Q: How does a nanobody grip a surface where charged side chains, hydrophobic groups and exposed backbone lie side by side? The target is a cupin-superfamily mannose-6-phosphate isomerase from Actinomycetota, possibly one domain of it.

Target: MSTESSIELIEQDTLPGADFEGYLHGSTVSVMFERFDRDGVGPRLHRHPYTETFVLRSGRALFRVGDDEVVAVGGQILVAPAGTPHKFTVIGPEVYEALHVHANDRFVTEWLE

Starting nanobody: QLQLVETGGGLVKPGGSLRLSCVVSGFIISNYGMAWVRQAPGKELEWVSDINPKSGNTYYADSVKGRFTISTDNAKNTLYLQMSSLKPEDTAVYYCARAKIFMPGVYDYWGQGTQVTVSS

A: It has to bury nonpolar surface while finding partners for the polar groups it shields from water. The structures and binding effects described here, however plausible, are computed, not measured. Numbering is sequential along each chain and follows no antibody scheme. The parent is the best design so far.

Q: What happens with glycine 26 to leucine in CDR1 and proline 104 to alanine in CDR3?

A: The pair is predicted to impair binding severely. Pro104 rests against target Trp111, while Gly26 has no lasting contact. Both substitutions could alter loop shape, but the mutant cannot be placed reliably, and neither can be singled out.

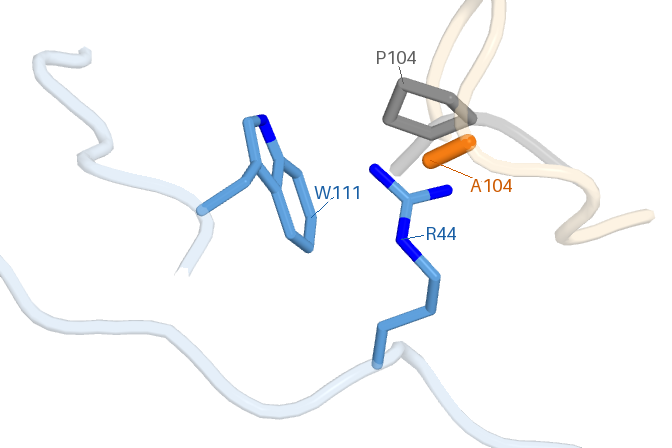
Proline 104 to alanine is overlaid on the parent's pose near target Arg44 and Trp111, with the old side chain gray, the new orange and target residues blue. Here and below, any dashes link polar atoms that lie close in one sampled model; the text follows the consensus of the predictions, so the two can differ.

Q: And glycine 26 to asparagine, arginine 98 to tyrosine and isoleucine 101 to threonine?

A: This mutant comes out far behind in the prediction. Of these positions, only CDR3's Ile101 steadily touches the target, at Pro16. Threonine offers less nonpolar surface, though the mutant's placement is too uncertain to establish a cause.

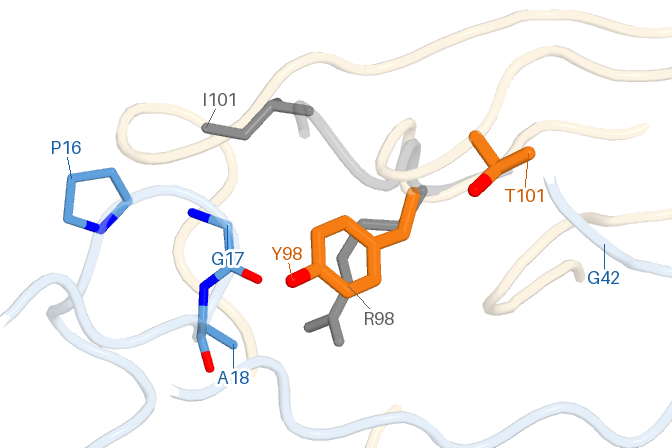
Isoleucine 101 to threonine and arginine 98 to tyrosine are overlaid near target Pro16, Gly17, Ala18 and Gly42.

Q: What about lysine 100 to threonine?

A: It is expected to be a much weaker binder. Lys100, in CDR3, forms salt bridges with target Asp19 and Glu34. No dependable pose emerges, but short, neutral threonine cannot replace those bridges, which probably explains the loss.

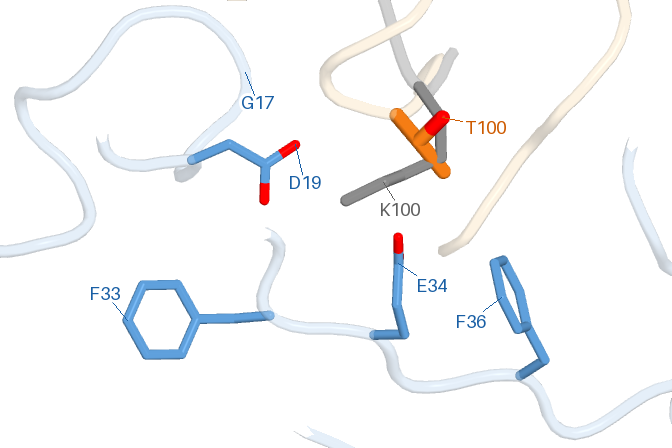
Lysine 100 to threonine is overlaid near target Gly17, Asp19, Phe33, Glu34 and Phe36.

Q: Phenylalanine 102 to arginine, with tyrosine 109 to asparagine?

A: These CDR3 substitutions are predicted to improve binding, and both carry forward. Phe102 lies against the target's Asp19, Glu21, Met32 and Phe107. Arginine keeps the hydrophobic contacts and forms salt bridges with both acids. Where Tyr109 leans on target Arg35, asparagine hydrogen-bonds to its side chain and backbone and touches target Asp37. Binder Asp108 also gains a backbone hydrogen bond with that aspartate. Either substitution could supply the benefit.

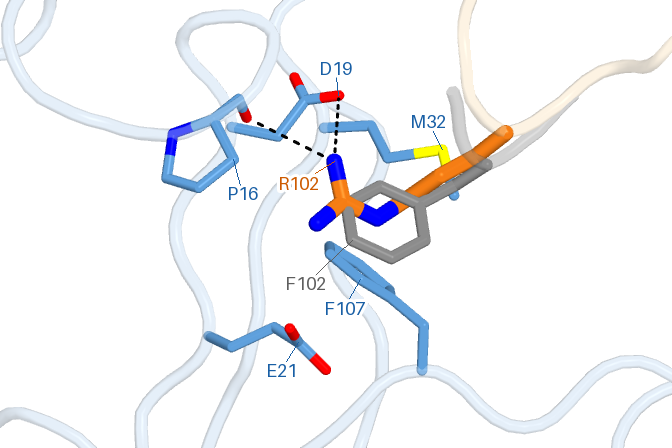
Phenylalanine 102 to arginine appears with target Pro16, Asp19, Glu21, Met32 and Phe107.

Q: How does asparagine 109 to glutamine fare?

A: It falls far behind in the prediction, with no trustworthy placement. Glutamine keeps the amide but adds a methylene, so the hydrogen bonds to target Arg35 may depend on asparagine's exact reach.

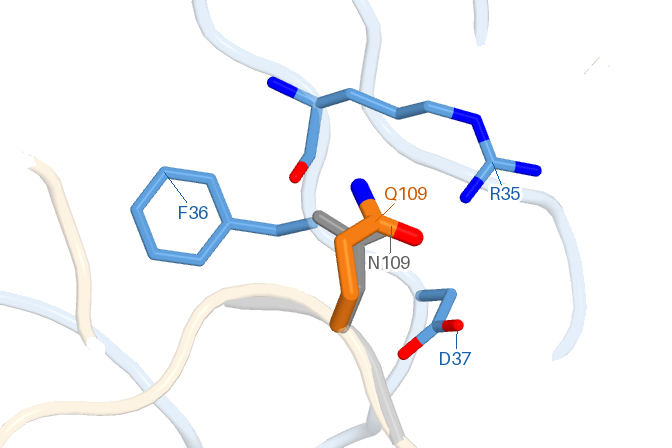
Asparagine 109 to glutamine is overlaid near target Arg35, Phe36 and Asp37.

Q: And the binder's tyrosine 107 to asparagine?

A: That is predicted to impair binding greatly. Tyr107 only grazes target Val41 and the mutant's pose is uncertain, so contacts do not explain it. The ring may support the shape of CDR3.

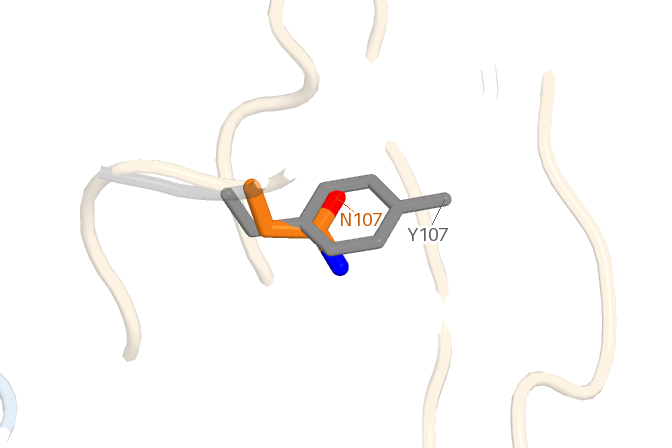
Tyrosine 107 to asparagine is overlaid on the parent's pose, with no target residue near enough to draw.

Q: What does proline 53 to tyrosine do in CDR2?

A: It comes out ahead in the prediction and becomes the parent. Pro53 makes no lasting contact, whereas tyrosine settles against target Pro16, and binder Ile101 gains contact with target Pro16 and Gly17. Aromatic faces pair well with proline rings, a likely source of the gain.

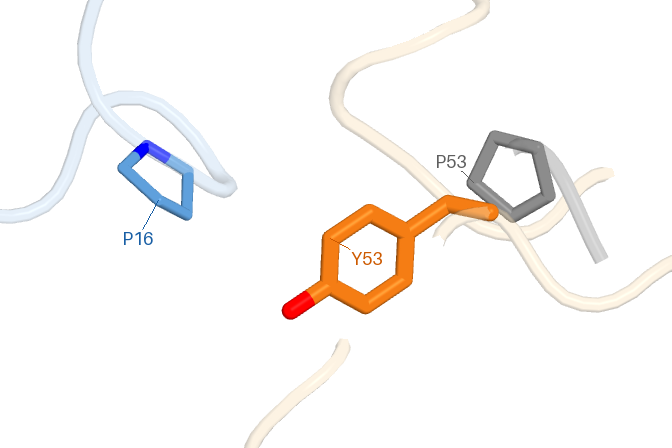
Proline 53 to tyrosine appears beside target Pro16.

Q: Arginine 102 to tryptophan, with asparagine 109 to histidine?

A: A much weaker binder is expected. Tryptophan still covers target Met32 and Phe107 but loses arginine's salt bridges and its hydrogen bond to the backbone of target Pro16. Histidine scarcely reaches target Arg35. Both positions give up polar bonds, and either loss could matter.

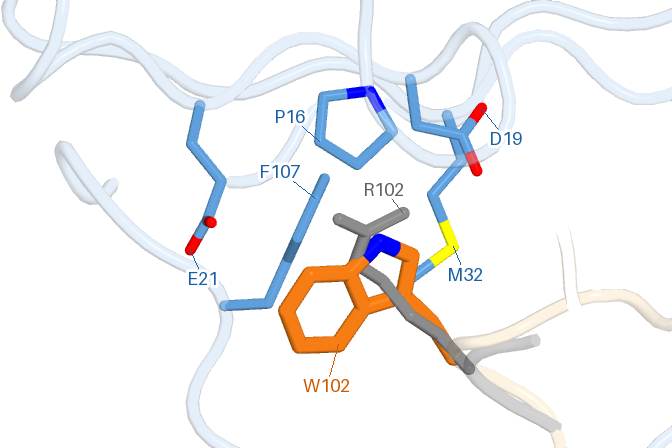
Arginine 102 to tryptophan appears with target Pro16, Asp19, Glu21, Met32 and Phe107.

Q: What about isoleucine 101 to leucine?

A: It comes out about level in the prediction, so the parent stays. Both isomers touch target Pro16 and Gly17, suggesting that this contact tolerates a shift in branching.

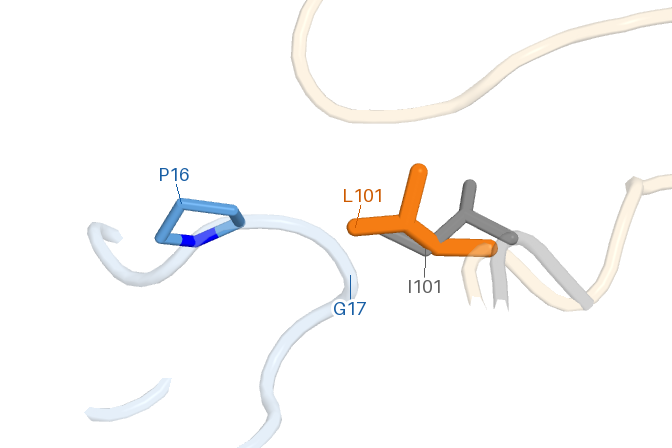
Isoleucine 101 to leucine appears beside target Pro16 and Gly17.

Q: Asparagine 31 to lysine, aspartate 108 to glutamine and asparagine 109 to tyrosine?

A: Together they are predicted to impair binding sharply. Asn31, in CDR1, hydrogen-bonds to the target backbone at Asp13 and Gly17, while lysine finds no steady partner. Gln108 still touches target Phe36 but lacks the backbone bond to Asp37, and Tyr109 merely rests on target Arg35. Hydrogen bonds disappear at every substituted position, so the cause may be shared.

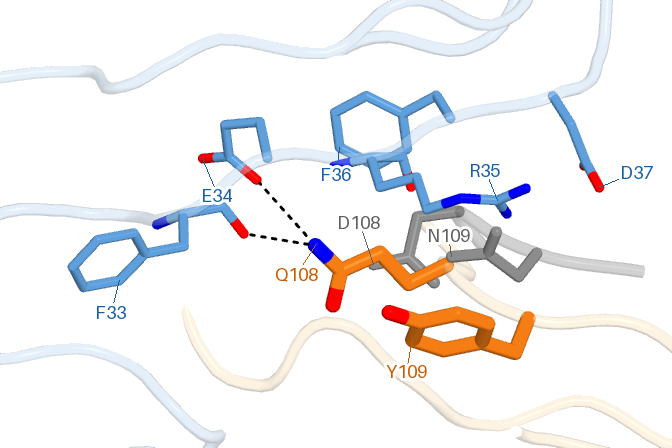
Aspartate 108 to glutamine and asparagine 109 to tyrosine appear along target Phe33 to Asp37.

Q: And tyrosine 32 to phenylalanine, lysine 54 to glycine and isoleucine 101 to leucine?

A: This mutant is expected to be a stronger binder, and all three carry forward. In CDR1, Phe32 gives up tyrosine's hydrogen bond to the backbone of target Gly17, but stays against that residue and adds contact with neighboring Ala18. Leu101 keeps the same partners, and CDR2 position 54 has no steady contact before or after. Leucine alone makes little difference, which points toward the other substitutions without separating them.

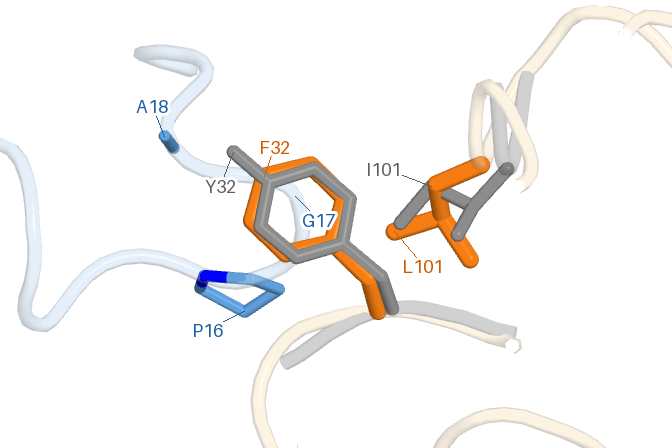
Isoleucine 101 to leucine and tyrosine 32 to phenylalanine appear with target Pro16, Gly17 and Ala18.

Q: Isoleucine 28 to threonine, with asparagine 109 to tyrosine?

A: The prediction puts it far behind. In CDR1, threonine loses Ile28's contact with target Asp13. Tyr109 again touches target Arg35 without hydrogen bonding, and binder Asp108 and Trp110 lose their backbone bonds to target Asp37. Asn109 may help align that whole stretch, though its effect is not isolated here.

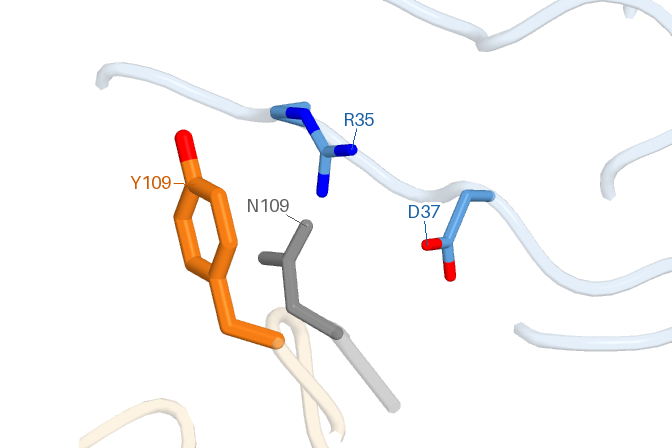
Asparagine 109 to tyrosine appears beside target Arg35 and Asp37.

Q: What about valine 106 to tyrosine and asparagine 109 to glutamate?

A: They are predicted to impair binding heavily, leaving no reliable pose. Val106, in CDR3, fits against target Phe36 and Gly42, where tyrosine may be too bulky. Glutamate could attract target Arg35, but it shares glutamine's extra length and lacks an amide donor.

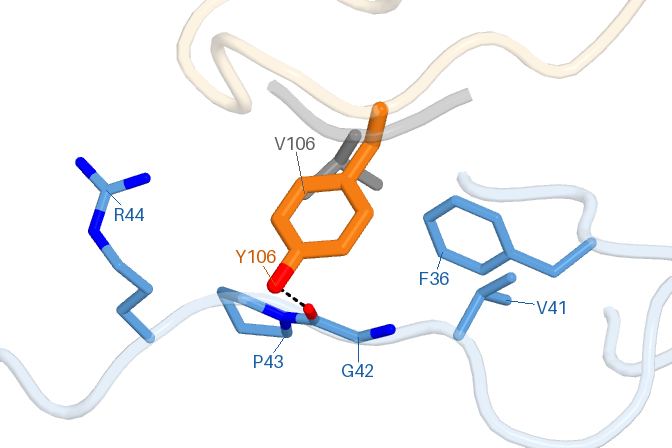
Valine 106 to tyrosine appears with target Phe36 and Val41 to Arg44.

Q: Leucine 101 to methionine, arginine 102 to asparagine and aspartate 108 to tyrosine?

A: The mutant is expected to bind far more weakly, and its placement is uncertain. Asparagine cannot reproduce Arg102's salt bridges to target Asp19 and Glu21. Disturbing Leu101 beside target Pro16, or Asp108 beside target Phe36, may also contribute.

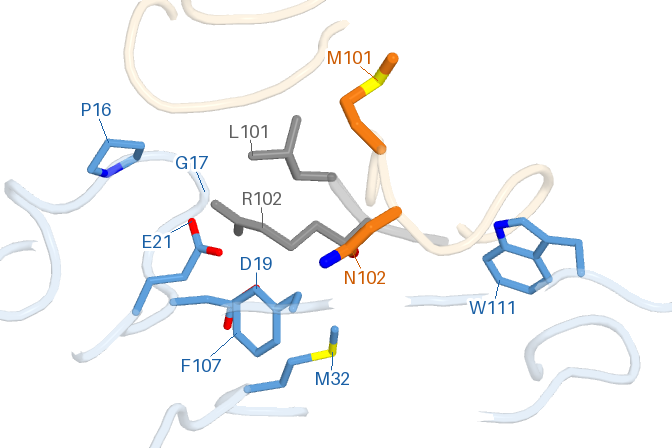
Arginine 102 to asparagine and leucine 101 to methionine appear with target residues including Pro16, Asp19 and Glu21.

Q: And leucine 101 to asparagine, proline 104 to histidine and aspartate 108 to threonine?

A: This one comes out far behind in the prediction, without a convincing pose. Polar side chains replace nonpolar ones facing target Pro16 and Trp111, plausibly a poor match, while threonine adds branching beside target Phe36. Their separate effects are unknown.

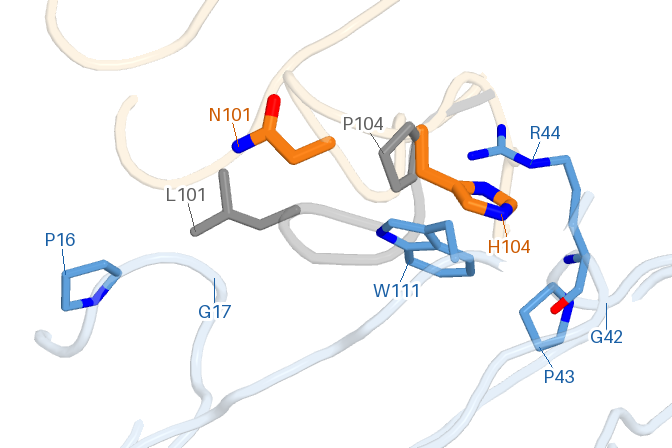
Proline 104 to histidine and leucine 101 to asparagine are overlaid near target residues including Pro16, Gly17 and Trp111.

Q: Isoleucine 28 to threonine, methionine 103 to leucine and asparagine 109 to aspartate?

A: Much weaker binding is expected, and the mutant cannot be placed with confidence. Met103, in CDR3, nestles among target Phe36, Pro43 and Phe88, where branched leucine may fit poorly. Aspartate lacks Asn109's side-chain donor, and threonine shortens the residue touching target Asp13. Any of these could be responsible.

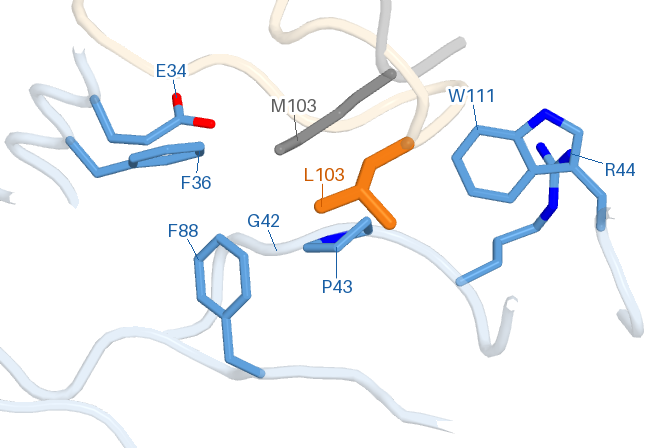
Methionine 103 to leucine is overlaid near target residues including Phe36, Pro43 and Phe88.

Q: Which design is best overall?

A: The one carrying Phe32, Tyr53, Gly54, Leu101, Arg102 and Asn109. It comes out far ahead of the start in the prediction, with a confidently modelled interface.

Its sequence: QLQLVETGGGLVKPGGSLRLSCVVSGFIISNFGMAWVRQAPGKELEWVSDINYGSGNTYYADSVKGRFTISTDNAKNTLYLQMSSLKPEDTAVYYCARAKLRMPGVYDNWGQGTQVTVSS

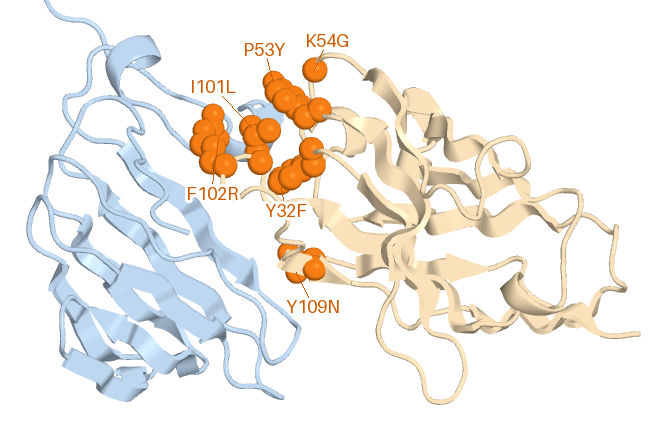
The whole complex shows the target in pale blue, the binder in pale orange and side chains changed from the start as orange spheres.

Q: What does this target want from a binder?

A: The predictions favor long, positive side chains at binder positions 100 and 102, facing target Asp19, Glu21 and Glu34, and asparagine's short amide at 109, facing target Arg35. Around target Pro16 to Ala18, they favor aromatic rings at binder positions 32 and 53, with leucine or isoleucine at 101.

They argue against removing Lys100's charge, lengthening Asn109 or trading the binder's Tyr107 for a small polar residue. They also favor keeping the binder's nonpolar Ile28, Met103, Pro104 and Val106 and its hydrogen-bonding Asn31 and Asp108, though that evidence comes only from combined substitutions.